Client: The target is a bacterial ATP-grasp domain-containing protein, with this sequence: MKVGILVGREVTFPEAIINSLNEAGKGKVEAELVTVGGVRLDEPKKYDVIIDRISHEVPYYRATLKRFALEGTHIINNPFWWSADDKFFNFALASKLGVAIPKTVLLPQHSYIEDINSDSLRNLEFPVDWEGIVEYTGLPAFLKPFDGGGWKNVSKIESLEQLLYEYNQTGELCMTLQEGIDFDQFVRCYCVGQKNVLIMPYDPTKPYLSGEQYVPNPDYLEPKLKKRVEKDVRTICKALGYDLNTVEFAIKDGVPYAIDFMNPAPDAELASVGEYNHRWIVDALTNFIINELPKRKTKPSYRWDAMLNPRPAAPKKTRARKTTAKKTATPKKSRAKKAPSE

The starting minibinder is: MLEEYRRKLKELKREFEEAAKKGLGAESRREMFITADTIDELTRKALWATKDEKEKREIREDFRKAMREIEEKVKGFNDELLLLFIEQIKESVN

Predicted complex (target, then binder):
Amino acid sequence: MKVGILVGREVTFPEAIINSLNEAGKGKVEAELVTVGGVRLDEPKKYDVIIDRISHEVPYYRATLKRFALEGTHIINNPFWWSADDKFFNFALASKLGVAIPKTVLLPQHSYIEDINSDSLRNLEFPVDWEGIVEYTGLPAFLKPFDGGGWKNVSKIESLEQLLYEYNQTGELCMTLQEGIDFDQFVRCYCVGQKNVLIMPYDPTKPYLSGEQYVPNPDYLEPKLKKRVEKDVRTICKALGYDLNTVEFAIKDGVPYAIDFMNPAPDAELASVGEYNHRWIVDALTNFIINELPKRKTKPSYRWDAMLNPRPAAPKKTRARKTTAKKTATPKKSRAKKAPSE
Amino acid sequence: MLEEYRRKLKELKREFEEAAKKGLGAESRREMFITADTIDELTRKALWATKDEKEKREIREDFRKAMREIEEKVKGFNDELLLLFIEQIKESVN
């Protein structure tokens, strides 16, 4: 098995995961940094697995990984699904699956590109029901892009008047308004292989690399709440098809509200997450790649899979039975059960 | 149409002026913000809908006049956010 790491800004995690894979692999696994140049249309398969730390910020890398996925390379995470094209959709999906989500409204844009004509915009309600929007979310609320990451372009809204002022500065950004949760506990949960969960107590108000964001506490969550959080993490990661993810919960009165869970390359730096969490992540990901991923009986379902790999006809022989066993099998019925590809 | 824009602008300007006469009570303050935002939305939709450059210029002129008159109505108010918002809207249309 050949494993590549496509490195982002992290310094310690890539080296740690390479060393762990090479040691645990016992000569059957080779892990290295990915090296890429011009990628030909007919580029041959180079890796069985790629751990992606950066392609969400680099179009060249994302296009490269999509091309490698076509050759059967397993990408962690799938370059077709991690795009932050629509966090609002993912909030709606998680909510329909029974995960608690803060009340969220997708807003029309303040401005559109010049080539949009009036006929294209005649579907927009006029005037916008700002009072109804604020009544639904309550205050305080957060005005933030429907896509993207971090705290970029995020405003805490404390009045309707402030909302109007801030919204008018958003330009061509597509924004959401989301209920603020006045949490009494906050956790960041790591999930590996859509199964293995690490619950990390987390203070989102502390500076990055301050040493104060993560406070180890195995008894931080009451047992019943811990089980609920673990279930919700698995639900989200399975629904989104993420083999490596973090899910953040703002917990209020025993209710875990999922507020951030589209992390294509979740932070694993030693100086950031601390020694215990870092070792857990490295060990869990190593075990997943070496022992769990090769035994996985189902693969991601891409829309093009049936065209490239037509399903074989059902077996002609039934064993000792006289009834015909028709296996009208695709990996799915008429539509894939796995979440839509990008 | 230019005529439809002018009619709606005149109505919204009157609504703003009526709210301003009530002063800075919480309800009237909110009405002033919402009405000013509605004027901005109306003007943006009208400019997007209009392909005639002469009509676009007339829409912009009517808008600027209305916003100057609105600014005069609130100039004496001691409300920094309201004044900043009115200025923001005035600048939103080139």

Consultant: All structures and binding effects discussed here come from computation rather than measurement.

Client: The first candidate changes the binder's Phe33 to Arg. In helix 2, that ring rests against the target's Glu161.

Consultant: Predicted binding is far weaker, and no reliable bound arrangement emerges. Arginine could in principle pair with glutamate, but the ring's bulk and nonpolar face probably matter more here.

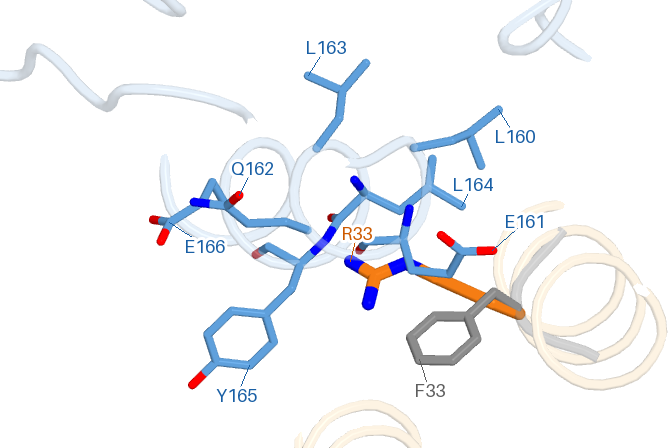
Phe33 to Arg, overlaid on the parent's pose near target Glu161, with the old side chain gray, the new one orange and target residues blue. Dashes in these pictures mark polar contacts in a single prediction; the text goes by what most predictions agree on, which may be fewer bonds.

Client: What about Thr38 to Ile? The threonine, also in helix 2, lies against the target's Phe126.

Consultant: That is expected to help, so this candidate becomes the parent. Ile38 reaches target Pro127 as well as Phe126, and replacing a hydroxyl with hydrocarbon likely suits this nonpolar loop. Elsewhere, binder Trp48 shifts from target Tyr112 toward Ser118, and contacts with target His110 loosen.

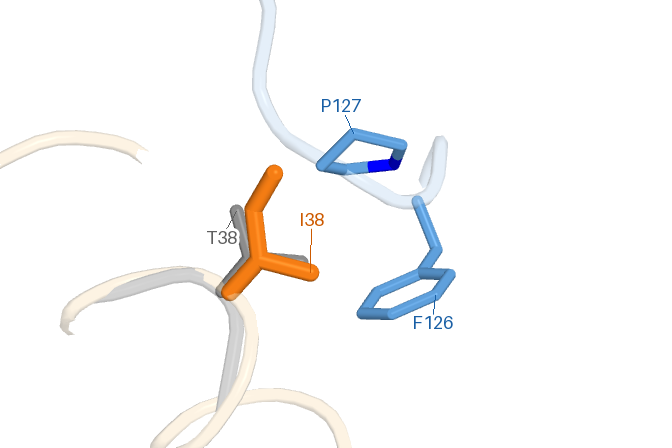
Thr38 to Ile beside target Phe126 and Pro127.

Client: One turn along, Leu42 also touches the target's Phe126. How does Leu42 to Arg fare?

Consultant: It is predicted to impair binding. Arg42 only grazes target Pro127, and binder Ile38 loses Phe126 too. A charged side chain seems to disrupt the hydrophobic cluster around that ring.

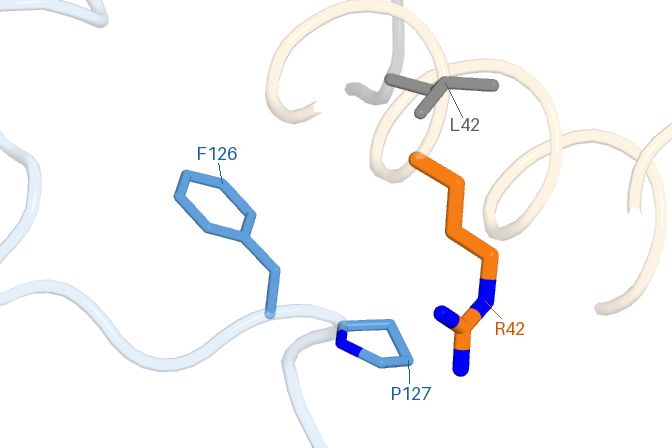
Leu42 to Arg near target Phe126 and Pro127.

Client: Suppose helix 2 gets Asp40 to Asn and Lys45 to Trp. Asp40 brushes the target's His110 and Asn168, while Lys45 leans on its Phe126.

Consultant: Predicted binding is essentially unchanged, and the parent stays. Asn40 still skims target Asn168, Trp45 settles against target Ser118, and binder Ile38 slips off Phe126. Gains and losses may cancel.

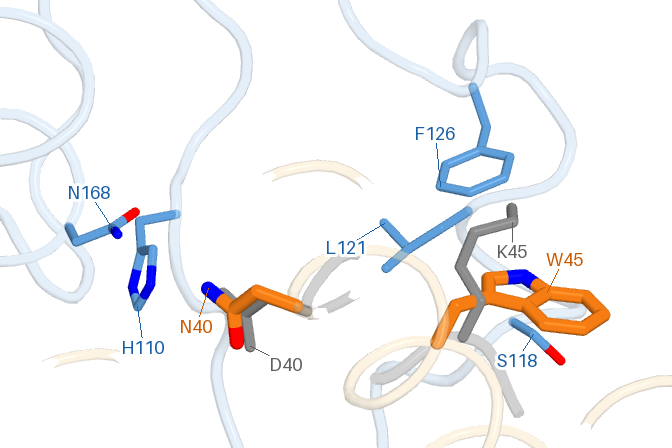
Lys45 to Trp and Asp40 to Asn, with target His110, Ser118, Phe126 and Asn168.

Client: Take Arg29 to Leu with Leu81 to Glu. Arg29, in helix 2, hardly touches the target's Glu161; Leu81, in helix 4, sits against Glu161 and Tyr165.

Consultant: The pair is expected to hurt badly. Neither new residue keeps a lasting contact with the target. Removing a positive charge and adding a negative one near Glu161 could be unfavorable, though this candidate cannot separate the two effects.

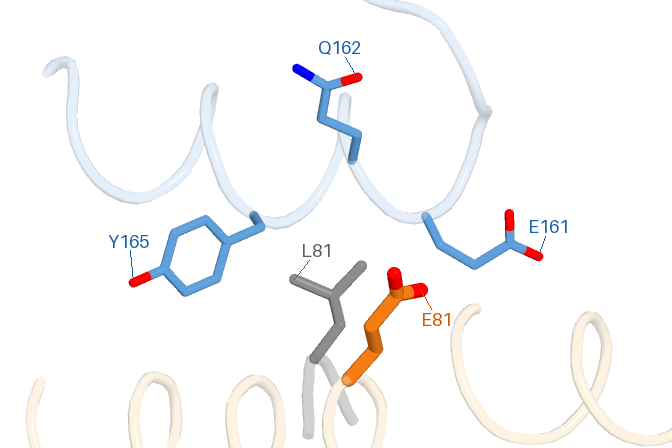
Leu81 to Glu near target Glu161 and Tyr165.

Client: And Glu41 to Arg with Gln88 to Phe? Glu41 lies on the target's Phe126 and Val128. Gln88, in helix 4, touches its Tyr165 and Asn168, hydrogen bonding to Asn168 and the Tyr165 backbone.

Consultant: Together they are predicted to impair binding severely. Arg41 keeps Phe126 and bonds to the target's His110 backbone, but leaves Val128. Phe88 meets target Asn168 and Gln169, yet its ring cannot replace glutamine's hydrogen bonds. Either the charge reversal or those missing bonds could be responsible.

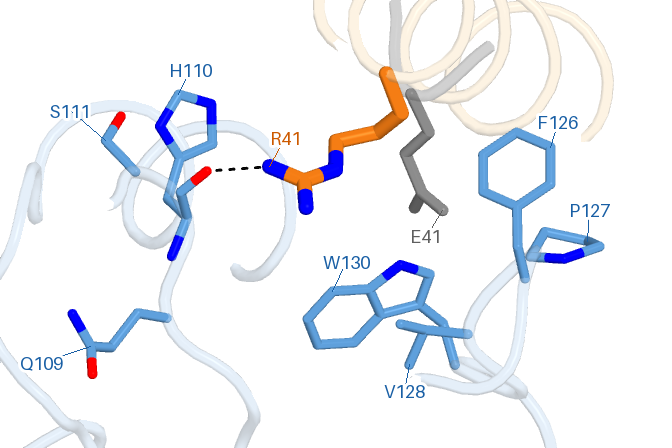
Glu41 to Arg among target His110, Phe126 and Val128.

Client: Ala49, in helix 2, makes only glancing contact with the target's Ser118. What does Ala49 to Asn do?

Consultant: Predicted binding is weaker. Asn49 merely brushes target Ser118 and Asp119, and binder Trp48 loses its backbone hydrogen bond to Ser118. The larger residue may nudge its neighbor, and asparagine is also a poorer helix former than alanine.

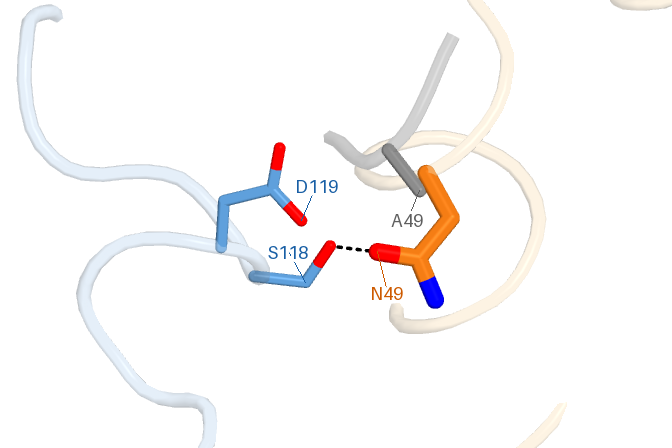
Ala49 to Asn beside target Ser118 and Asp119.

Client: Consider Phe33 to Leu with Asp37 to Arg. Phe33 covers the target's Glu161; Asp37 hydrogen bonds to its Trp130 and touches Leu164.

Consultant: This is expected to hurt greatly, and the binder cannot be placed with confidence. Leucine may fill the ring's space poorly, or arginine may crowd Trp130. Both candidates lacking Phe33 fare badly, but this one does not isolate its role.

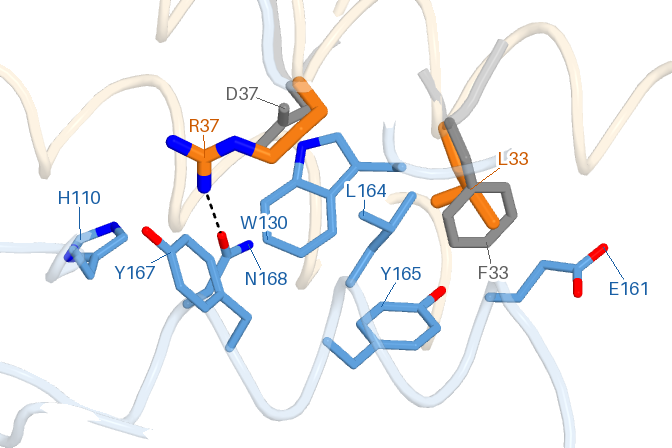
Asp37 to Arg and Phe33 to Leu, with target Trp130, Glu161 and Leu164.

Client: How about Lys45 to Ala with Gln88 to Arg? Lys45 contacts the target's Phe126, and Gln88 bonds to its Asn168 and Tyr165 backbone.

Consultant: The combination is predicted to impair binding. Ala45 has no steady partner, and Arg88 rests on Tyr165 without either hydrogen bond. Losing those bonds is common to both Gln88 replacements, which suggests they matter, although shortening residue 45 may contribute.

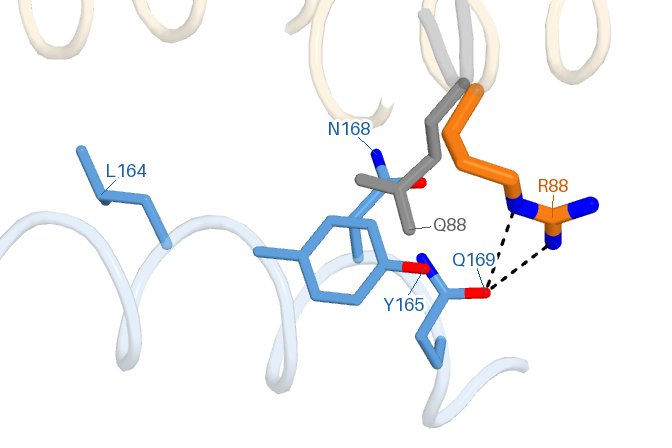
Gln88 to Arg near target Tyr165 and Asn168.

Client: Another candidate pairs Ile34 to Leu with Trp48 to Arg, both in helix 2. Ile34 meets the target's Glu131 and Leu160, while Trp48 lies across its Asn117, Ser118 and Leu121.

Consultant: Predicted binding is much weaker, with no dependable bound structure. Trading a broad aromatic surface for a flexible charge is the more drastic edit, but leucine's different branching could also spoil the fit.

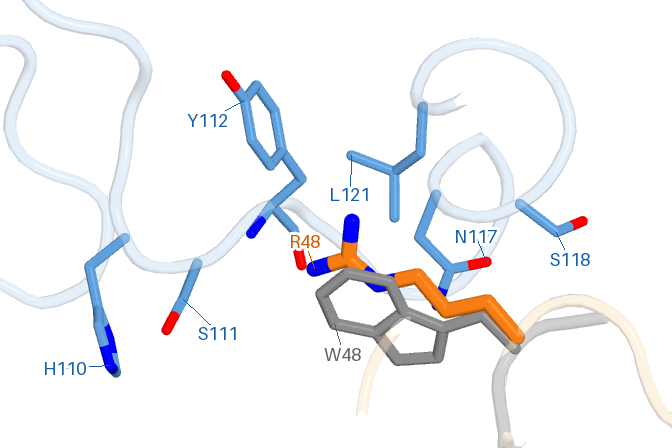
Trp48 to Arg, overlaid on the parent's pose near target Asn117, Ser118 and Leu121.

Client: In helix 4, Phe85 nestles against the target's Leu164 and Tyr165. What happens with Phe85 to Asp?

Consultant: That single edit is expected to hurt severely, leaving the binder's placement uncertain. A short, charged side chain likely cannot cover this hydrophobic patch, and burying it would mean stripping away its water.

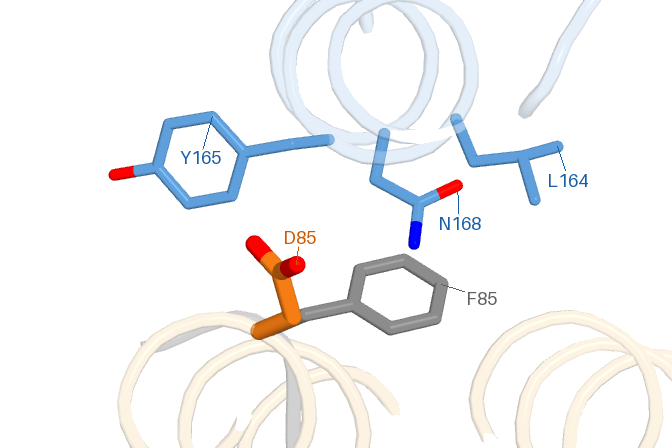
Phe85 to Asp, overlaid on the parent's pose near target Leu164 and Tyr165.

Client: What about Arg29 to Leu alone? The arginine has only that faint contact with the target's Glu161.

Consultant: Predicted binding is far weaker. Leu29 makes no steady target contact, and distant binder Trp48 loses target Ser118. The local contacts hardly explain so large an effect; longer-range attraction to Glu161 is one possibility. Since this edit suffices, the earlier pairing tells us little about Leu81 to Glu.

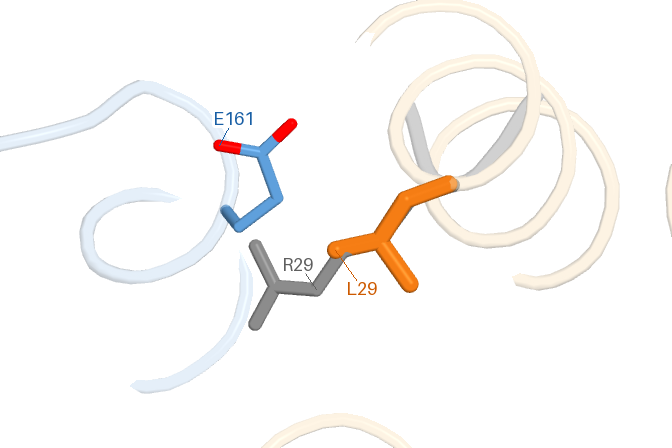
Arg29 to Leu near target Glu161.

Client: Now take Asp37 to Gln with Lys45 to Arg. Asp37 bonds to the target's Trp130 and touches Leu164, and Lys45 lies along its Phe126.

Consultant: These edits are predicted to improve binding, and both join Ile38 in the new parent. Gln37 rests on target Trp130 and Leu164 and hydrogen bonds to Asn168. Arg45 lies against target Leu124 and Phe126 and bonds to the backbone of Leu124 and Glu125. Binder Asp40 and Arg44 also bond to target His110. Glutamine's extra reach and arginine's multiple hydrogen bond donors plausibly both contribute, but neither is tested alone.

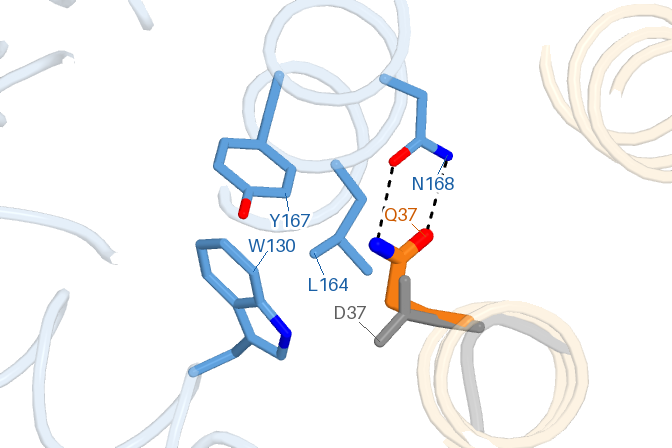
Asp37 to Gln among target Trp130, Leu164 and Asn168.

Client: Arg30, in helix 2, forms a salt bridge with the target's Glu161. How does Arg30 to Asn compare?

Consultant: It is expected to hurt. Asn30 hydrogen bonds to target Glu131 instead, and that neutral contact apparently does not repay the lost charge pairing.

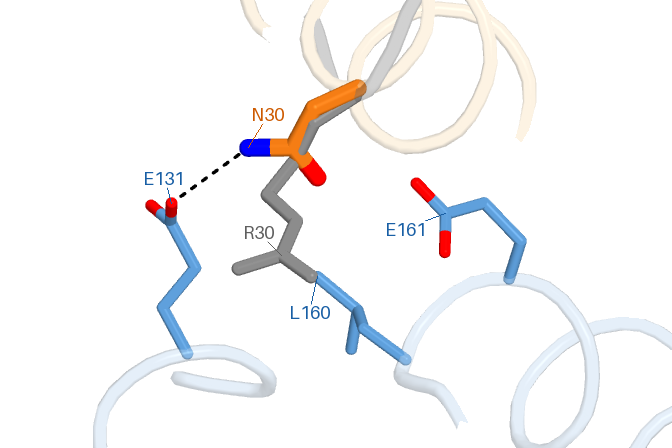
Arg30 to Asn near target Glu131 and Glu161.

Client: Which design comes out best overall?

Consultant: The one carrying Asp37 to Gln, Thr38 to Ile and Lys45 to Arg. Its predicted binding is far stronger than the starting design's, and its interface is modelled with confidence. The sequence is: MLEEYRRKLKELKREFEEAAKKGLGAESRREMFITAQIIDELTRRALWATKDEKEKREIREDFRKAMREIEEKVKGFNDELLLLFIEQIKESVN

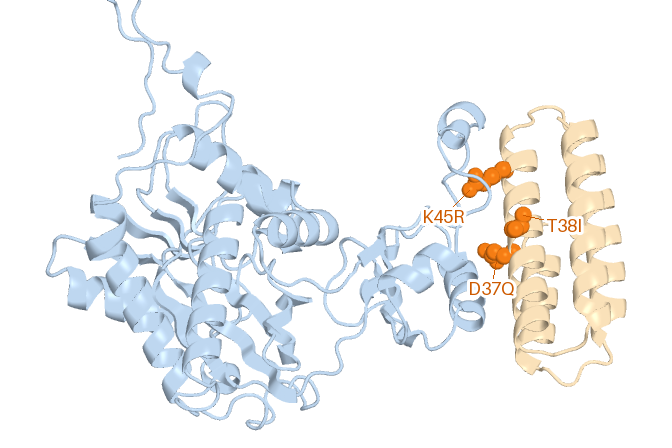
The final complex, with the target pale blue, the binder pale orange and side chains that differ from the start as orange spheres.

Client: So what does this target want from a binder?

Consultant: The predictions favor nonpolar coverage of two patches: binder Ile38 and Leu42 at the target's Phe126 loop, and binder Phe85, flanked by Leu81 and Leu84, at its Leu164 and Tyr165 helix. Near the target's acidic Glu161, they favor the binder's aromatic Phe33 and positive Arg29 and Arg30.

Support for other binder positions comes from paired edits and is less certain. It points to an amide at 37 and 88 to bond with target Asn168, and arginine at 45 for the loop backbone. Trp48 on target Tyr112 and Leu121, Ile34 on Leu160, and Glu41 bonding to Trp130 and the Val128 backbone also look worth keeping.

The predictions argue against putting charges at binder positions 33, 42 and 85, removing either arginine near Glu161, or replacing the small Ala49 with asparagine.